Q: The target is pyrimidine dimer DNA glycosylase, with this sequence: MRLWHYELLSVLPRCQLVSQLRECTAIAKNIHKYGTPNHLLVNKISDYDIRDFNIYCNKVIYYMLQRGYNVSESTLDKLEEYTNFKLVGSPSLEYSTVFKDWHNKEYLRICMANLYEKHISQGESQITDEEWQKIIDKYKKITKEEYKV

The starting design, a 67-residue minibinder, reads: DDDDDFANVQYSDEELAAFAGHAEEFEEEVIEIFRSLARRTKSPKLRRWARGFVNFAEQFNAWKRRQ

The two are predicted to dock like this:
């Protein structure tokens, strides 16, 4: 399980974006189990106000809906049950920052390396040249630097 | 659940200003995508979300033009 850097969510390929929502739902379930599971990622999320995680989930859903992807009522119901999640109908989500000091430039580079690996690896979820171009363009916009492999 | 939390929210100038340093006006094409979603979706939760987006985006654009 992982949270892609929040600034990459707008350019995540379909496979990674759809998978991110499923992973968010699983994380929410683990938080619901007393908020202290033996899971490194869930413990790290617990270092933050739950609002950071709920904003992150809203961003994922926002970008999915903007692309016309389906988001089920069941997923929304689960998130609400597990974390008191409320679906926020605000475009301010696009500009909200979350996970300060964690989702930083170093973490962005780790995410870029993982996405690059998916770009060069054969498989059904392989990131295409077109998708990869959008990702490196976003990296450049965020950092003012070219992404070097 | 309360379906009109975001569709009827009146945002304060302070709330809108908090996003101004990071945001440009929303394009009408994007707003229309979510107006269309609100009209067509069978999901009450997605309809509420879409209406809330449109409500915020319209208020933000109006606020931005006043600045």
């Amino acid at each position: 399980m992982r949270l892609w850097h929040y600034e990459l969510l707008s350019v995540l390929p379909r496979c990674q974006l759809v998978s991110q929502l499923r992973e968010c739902t699983a994380i929410a379930k683990n938080i619901h189990k007393y908020g202290t599971p033996n899971h490194l990622l869930v413990n790290k999320i617990s270092d933050y106000d739950i609002r950071d995680f709920n904003i992150y989930c809203n961003k994922v859903i926002y970008y999915m809906l903007q692309r016309g992807y389906n988001v089920s009522e069941s997923t929304l119901d689960k998130l609400e049950e597990y974390t008191n999640f409320k679906l926020v109908g605000s475009p301010s989500l696009e500009y909200s920052t979350v996970f300060k000091d964690w989702h930083n430039k170093e973490y962005l580079r780790i995410c870029m390396a993982n996405l690059y690996e998916k770009h060069i690896s054969q498989g059904e979820s392989q990131i295409t040249d077109e998708e990869w171009q959008k990702i490196i363009d976003k990296y450049k916009k965020i950092t003012k630097e070219e992404y070097k492999v | 659940d309360d379906d009109d939390d975001f569709a009827n929210v009146q945002y304060s100038d302070e709330e809108l200003a908090a996003f101004a340093g990071h945001a440009e006006e929303f394009e009408e094409e994007v707003i229309e995508i979510f107006r269309s979603l609100a009209r067509r979706t069978k999901s009450p939760k997605l309809r509420r979300w879409a209406r809330g987006f449109v409500n915020f985006a319209e208020q933000f654009n109006a606020w931005k033009r006043r600045q």

Where do they meet?

A: The site spans the target's helical residues Asn58, Tyr62, Leu65, Gln66, Glu73, Leu76, Asp77 and Glu80, plus a largely looped stretch from Leu87 to Tyr95. The binder faces it mainly with its second and third helices. All structures and outcomes here come from a structural model, so they are plausible but unverified predictions. Residues numbered 58 and up are the target's, and lower ones are the binder's unless stated. Each mutant is compared with the baseline, the best design so far.

Q: What do Phe6 to Tyr and Ile33 to Arg do together?

A: Phe6, in a loop, only grazes the target's Gly89, and Ile33, in the second helix, has no lasting contact. The pair is predicted to be highly advantageous and becomes the baseline. Tyr6 rests against Val88, while Arg33 lies along Gln66 and hydrogen-bonds to its backbone. Both plausibly add anchoring, though this mutant cannot divide the credit.

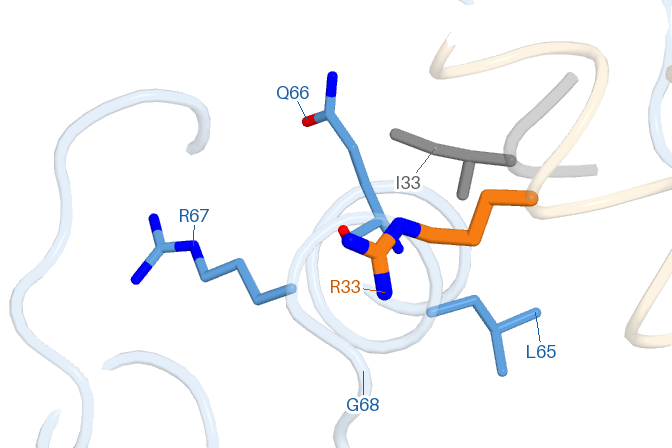
Ile33 to Arg near target Leu65, Gln66 and Arg67, with the old side chain gray, the new one orange and target residues blue. The close-ups each come from a single predicted structure, whose polar contacts are dashed; some don't hold up in repeat predictions, and the text doesn't count them.

Q: What about Phe19 to Trp, Phe34 to His and Lys45 to Gln?

A: Phe19, in the first helix, contacts Pro91 and Glu94. Phe34, in the second, covers Tyr62, Leu65 and Gln66. Lys45, in the third, lies against Glu73 and Leu76 and forms salt bridges with Asp77 and Glu80. The combination is predicted to be severely damaging. The binder repositions: Trp19 meets Pro91 and the target's Arg51, His34 leaves its patch, and Gln45 moves to Leu65 and Val71. Losing both hydrophobic cover and charge pairing is the likely cost.

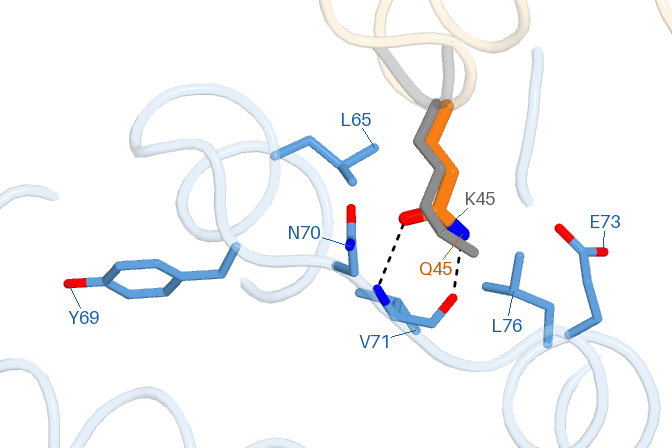
Lys45 to Gln near target Leu65, Val71 and Glu73, with the old binder laid onto the new pose.

Q: And Phe26 to Ile with Ser43 to Asn?

A: Both are in loops. Phe26 brushes Tyr62, and Ser43 hydrogen-bonds to Glu73. This mutant is predicted to be harmful. Ile26 only skims Pro91, and Asn43 touches Glu73 without the hydrogen bond, which may need serine's short reach.

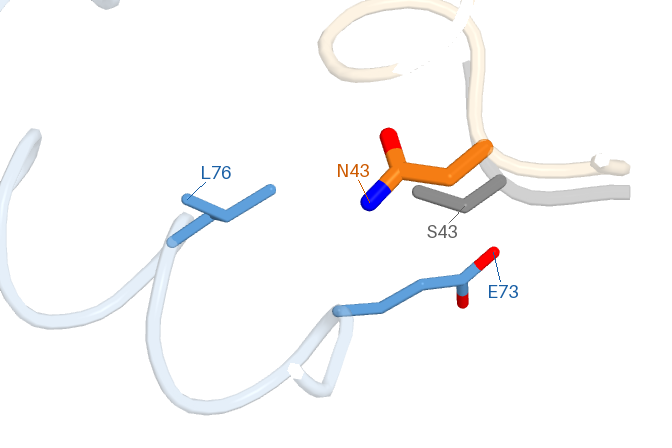
Ser43 to Asn beside target Glu73 and Leu76.

Q: How does Phe26 to His fare alone?

A: It replaces the ring that brushes Tyr62, and is predicted to be damaging. His26 grazes Glu94 instead, and Ser43 sits less closely against Glu73. Such slight contacts explain little; phenylalanine may help support the binder's own shape.

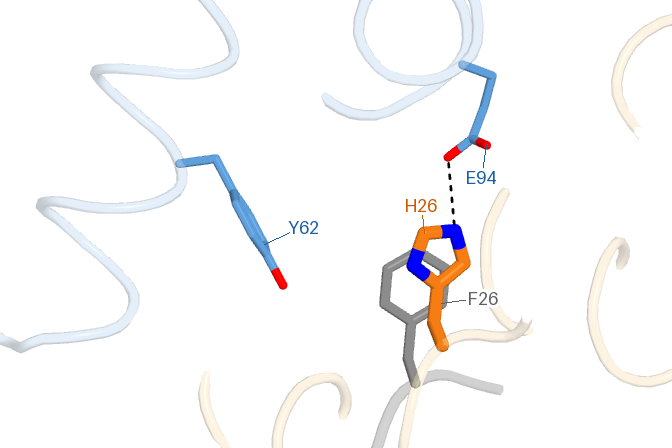
Phe26 to His with target Tyr62 and Glu94.

Q: Suppose Tyr6 to Phe comes with Leu37 to Phe?

A: Tyr6 rests against Val88, and Leu37, in the second helix, against Leu65. The pair is predicted to be harmful. Both new rings keep those partners, but Val30 loses Gln66 and Lys45 fits less closely against Glu80. Extra bulk at 37 could be nudging the helices, although either mutation may contribute.

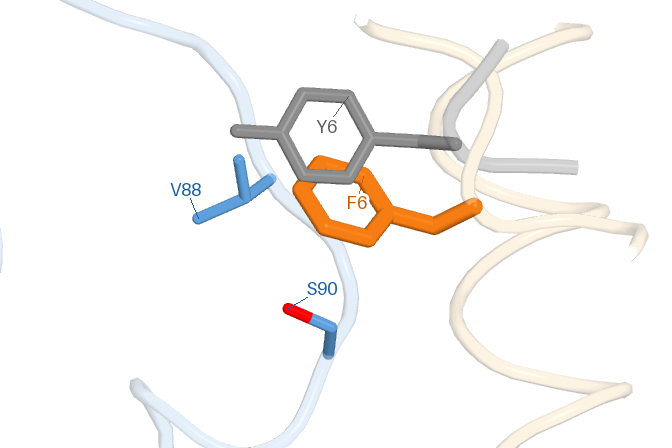
Tyr6 to Phe near target Val88 and Ser90.

Q: What follows from Arg33 to Lys and Phe56 to Leu?

A: Arg33 lies along Gln66 and bonds to its backbone, while Phe56, in the third helix, leans on Pro91. Together the mutations are predicted to be damaging. Lys33 keeps the hydrogen bond but not the close fit, and Leu56 leaves Pro91, just brushing Gly89. Both smaller side chains probably cover less of the target.

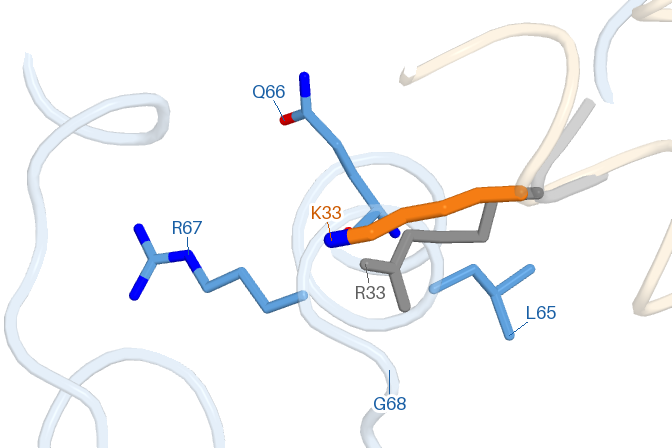
Arg33 to Lys near target Leu65, Gln66 and Arg67.

Q: How about Leu37 to Phe with Lys45 to Glu?

A: Leu37 contacts Leu65, and Lys45 pairs with Asp77 and Glu80. This mutant is predicted to be very harmful, with no reliable placement on the target. Glu45 would bring negative charge to an acidic patch, so repulsion is the likeliest cause, particularly as the earlier Phe37 mutant still finds a position.

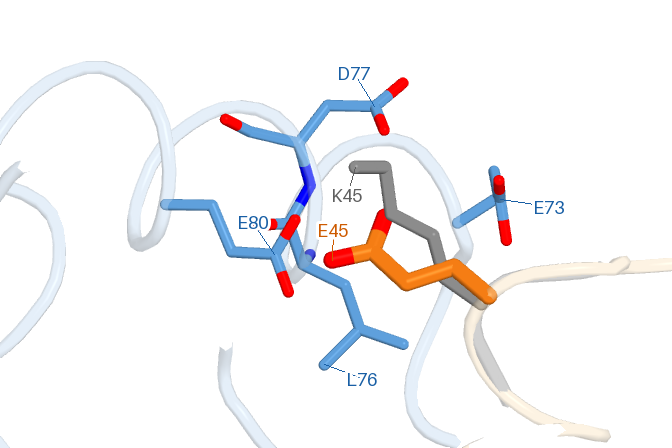
Lys45 to Glu near target Glu73, Asp77 and Glu80, with the mutant laid onto the baseline's pose.

Q: What happens with Arg33 to Phe and Leu46 to Ile?

A: Arg33 bonds to the Gln66 backbone, and Leu46, in the third helix, nestles against Leu65 and Leu76. The changes are predicted to be damaging. Phe33 touches Leu65 and Gln66 but cannot donate the hydrogen bond. Ile46 keeps both leucine partners, yet neighboring contacts loosen, perhaps because it branches closer to the backbone.

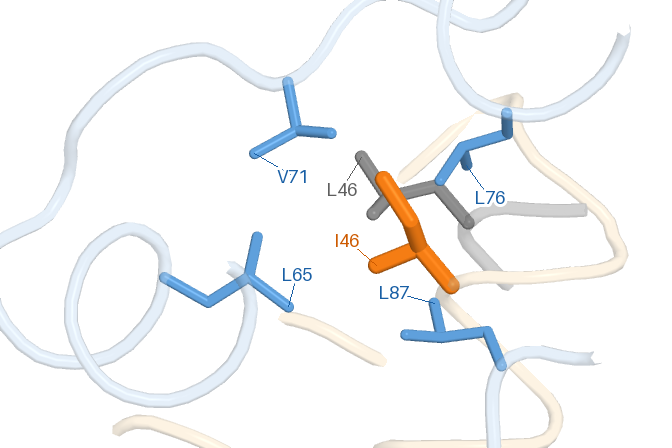
Leu46 to Ile among target Leu65, Val71, Leu76 and Leu87.

Q: And Tyr6 to Phe by itself?

A: Removing the hydroxyl from the ring that rests against Val88 is predicted to be harmful. Phe6 makes no lasting contact here, though it reaches Val88 when paired with Phe37. Tyrosine therefore seems to matter in its own right, but no hydrogen bond to the target explains why.

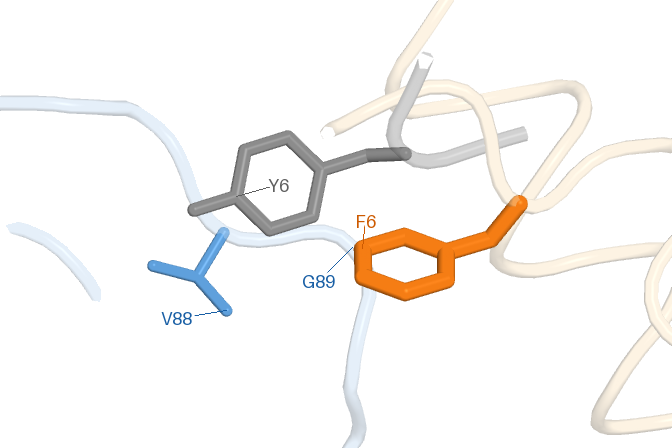
Tyr6 to Phe near target Val88 and Gly89.

Q: What of Val30 to Asp, Phe34 to Tyr and Phe56 to Trp?

A: Val30, in the second helix, touches Gln66; Phe34 spans Tyr62, Leu65 and Gln66; and Phe56 meets Pro91. The trio is predicted to be damaging. Trp56 retains Pro91, but Asp30 loses contact, Tyr34 keeps only Gln66, and Leu37 comes away from Leu65. Added polarity probably suits this largely hydrophobic face poorly.

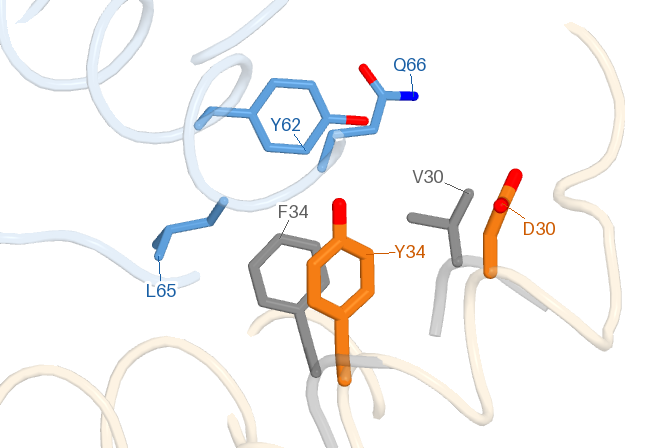
Phe34 to Tyr and Val30 to Asp opposite target Tyr62, Leu65 and Gln66.

Q: What does Leu46 to Tyr do?

A: Leu46 sits against Leu65 and Leu76, and this replacement is predicted to be severely harmful. Tyr46 keeps both, reaches Leu87 and hydrogen-bonds to the Val71 backbone. However, Phe34 loses Tyr62 and Leu37 loses Leu65. The new ring appears to gain its contacts at its neighbors' expense.

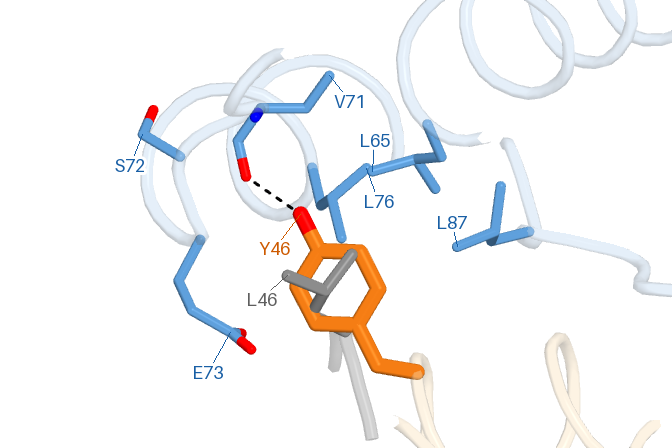
Leu46 to Tyr among target Leu65, Val71, Leu76 and Leu87.

Q: And Asp3 to Glu, Asp4 to Tyr and Lys45 to Phe?

A: In the binder's opening loop, Asp3 skims Lys86 and Asp4 has no regular partner. Lys45 supplies the salt bridges to Asp77 and Glu80. The set is predicted to be highly damaging, and the binder has no dependable docking position. Phenylalanine cannot pair with those acids, making position 45 the main suspect.

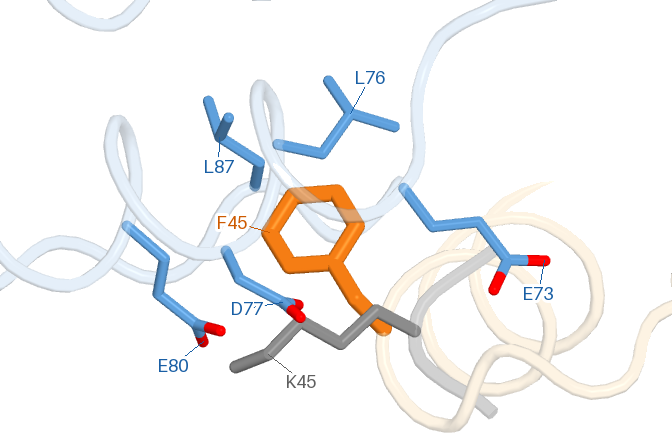
Lys45 to Phe near target Glu73, Leu76, Asp77 and Glu80.

Q: How do Lys45 to Arg and Arg48 to Val fare?

A: Lys45 engages the acidic patch, while Arg48, also in the third helix, lies near the like-charged Lys86. This pair is predicted to be harmful. Arg45 forms salt bridges with Glu73, Asp77 and Glu80, and Val48 makes no lasting contact. Nearby, Trp49 loses Asn58 and Ile61. Keeping the charge at 45 may limit the harm, but either mutation could be unsettling the helix.

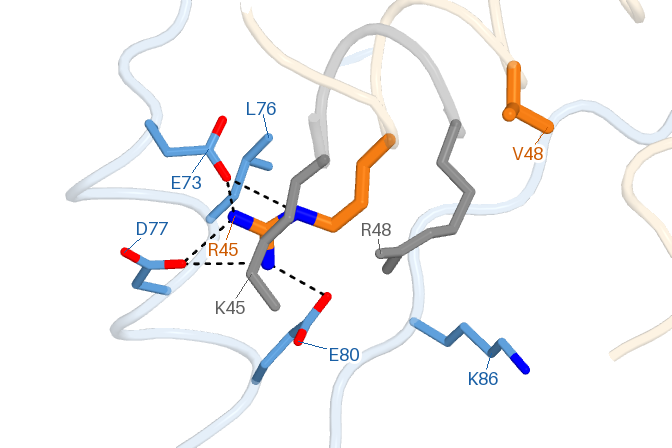
Lys45 to Arg and Arg48 to Val near target Glu73, Asp77, Glu80 and Lys86.

Q: What about Asp3 to Asn, Phe19 to Leu and Arg33 to Ala?

A: Asp3 grazes Lys86, Phe19 contacts Pro91 and Glu94, and Arg33 holds Gln66. The mutant is predicted to be damaging. The binder sits differently, with Asn3 free, Leu19 just reaching Ser92 and Ala33 scarcely meeting Gln66. Shortening the side chains at 19 and 33 likely removes supports on separate parts of the site.

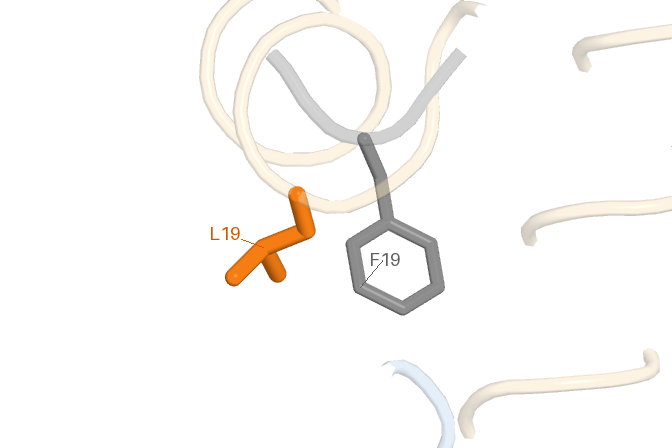
Phe19 to Leu, with the old binder laid onto the new pose and no target residue near enough to draw.

Q: And Leu46 to Met alone?

A: This exchanges the side chain against Leu65 and Leu76 for another hydrophobic one. It is predicted to be very harmful, leaving no trustworthy arrangement of the complex. With no contacts to examine, the reason is uncertain, but leucine's shape seems to matter beyond its hydrophobicity.

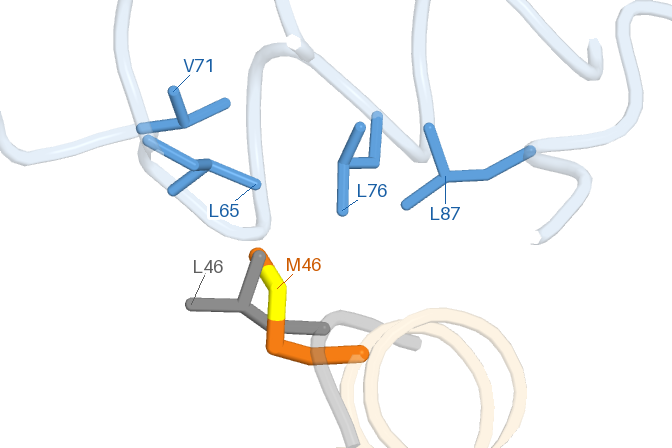
Leu46 to Met among target Leu65, Val71, Leu76 and Leu87.

Q: What comes of Tyr11 to Asn, Phe34 to Gln and Leu46 to Phe?

A: Tyr11, in a loop, touches Pro91. Phe34 and Leu46 share Leu65, and also reach Tyr62 and Leu76, respectively. These mutations are predicted to be damaging. The binder moves, and Asn11 hydrogen-bonds to Ser90 and Ser92. Gln34 only brushes Leu65, Phe46 trades it for Glu73, and Leu37 loses it too. The new bonds apparently cannot make up for uncovering Leu65.

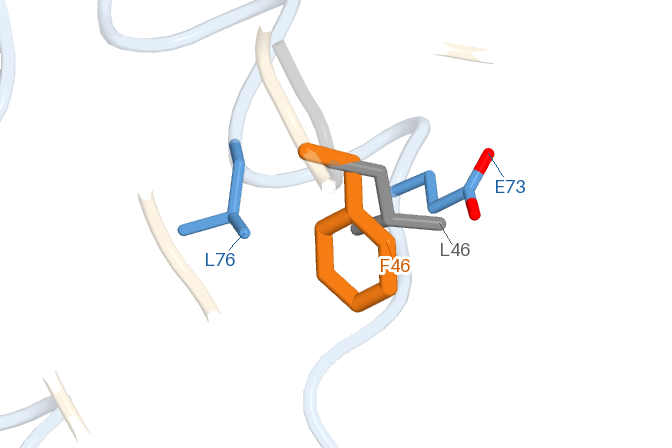
Leu46 to Phe near target Glu73 and Leu76, with the old binder laid onto the new pose.

Q: How about Asp3 to Trp with Tyr6 to Trp?

A: Asp3 skims Lys86, and Tyr6 rests against Val88. The double change is predicted to be harmful. Trp3 finds no partner, while Trp6 covers Val88 and Gly89. Farther off, Ser43 loses its hydrogen bond to Glu73 and Lys45 fits less closely, so the larger rings may disturb the binder's seating.

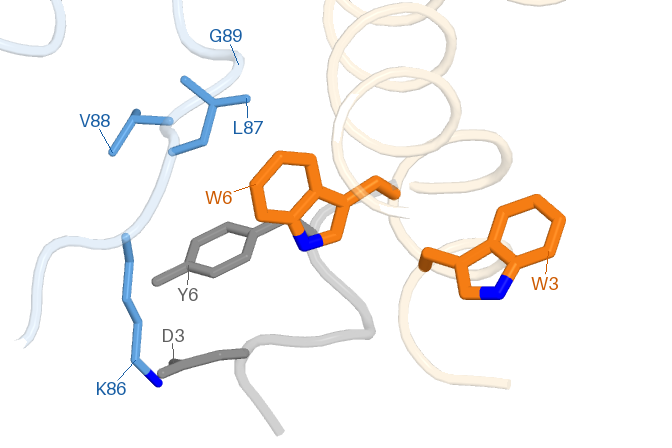
Tyr6 to Trp and Asp3 to Trp near target Lys86, Val88 and Gly89.

Q: What does Trp49 to Phe do?

A: Trp49, in the third helix, sits among Ile61, Tyr62, Leu65, Leu87, Val88, Gly89 and Leu93, with a hydrogen bond to Asn58 and a backbone one to Gly89. The mutation is predicted to be helpful and joins the baseline. Phe49 gives up those bonds and Leu93 but keeps the other contacts. The smaller ring may fit this mostly hydrophobic pocket more comfortably.

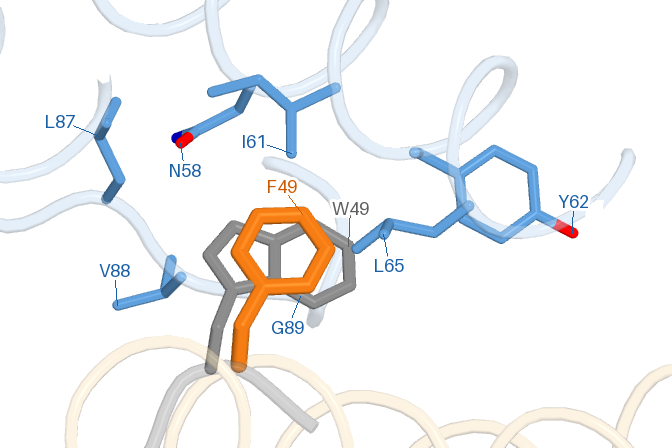
Trp49 to Phe among target Asn58, Ile61, Tyr62, Leu65 and Leu87.

Q: And Gly21 to Lys, Glu29 to Ala and Phe53 to Val?

A: Gly21 and Glu29, in the first and second helices, have no lasting target contacts. Phe53, in the third, touches Tyr62 and Gly89. The combination is predicted to be advantageous and becomes the baseline. Val53 keeps both partners, while Lys21 and Ala29 stay clear of the target. The contacts do not explain the gain. Lysine and alanine both favor helices and might steady the fold, but no single mutation can be credited.

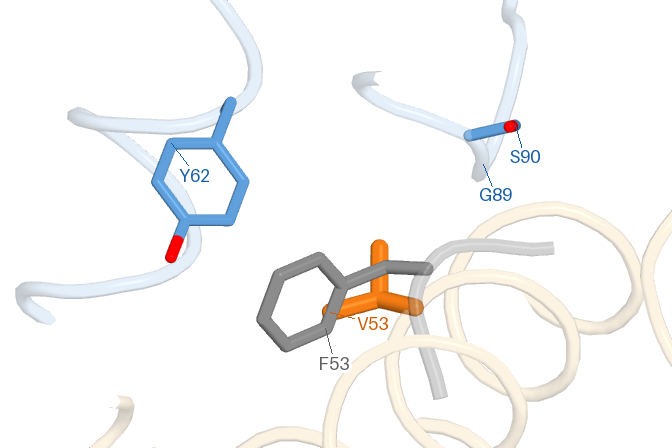
Phe53 to Val near target Tyr62, Gly89 and Ser90.

Q: Which design is best overall?

A: That latest baseline, which carries Phe6 to Tyr, Gly21 to Lys, Glu29 to Ala, Ile33 to Arg, Trp49 to Phe and Phe53 to Val. It is predicted to be far better than the start, with a confidently modelled interface. Its sequence is: DDDDDYANVQYSDEELAAFAKHAEEFEEAVIERFRSLARRTKSPKLRRFARGVVNFAEQFNAWKRRQ

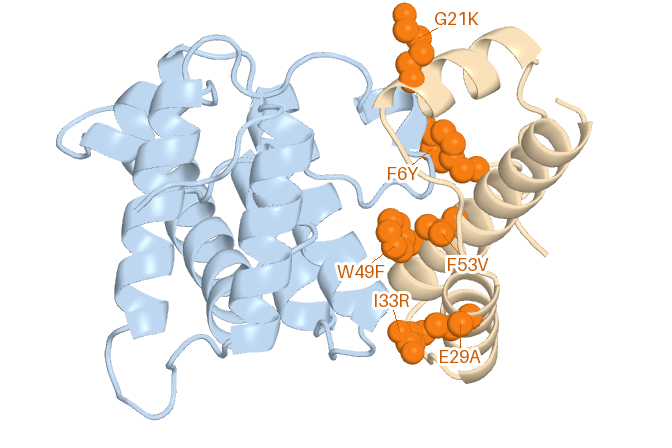
The whole final complex, with the target pale blue, the binder pale orange and side chains that differ from the start as orange spheres.

Q: What does this target want from a binder?

A: The predictions favor a closely fitted hydrophobic center around the target's Tyr62, Leu65, Leu76 and Leu87, supplied by the binder's Phe34, Leu37, Leu46 and Phe49. Leucine at 46 looks especially hard to replace, phenylalanine is preferred to tryptophan at 49, and valine suffices at 53.

Beside that center, they favor a positive Lys45 facing Asp77 and Glu80, a small hydrogen-bonding Ser43 at Glu73, and Arg33 reaching the Gln66 backbone. At the edges, they favor Tyr6 against Val88, Phe26 by Tyr62, and the rings of Phe19 and Phe56 against Pro91. Several of these preferences rest on combined mutations and are less certain.

The predictions argue against neutral or negative residues at 45, polar ones at 34, and reshaping the side chain at 46. Extra bulk or a new hydrogen bond tends not to pay when it pulls neighboring residues off the target.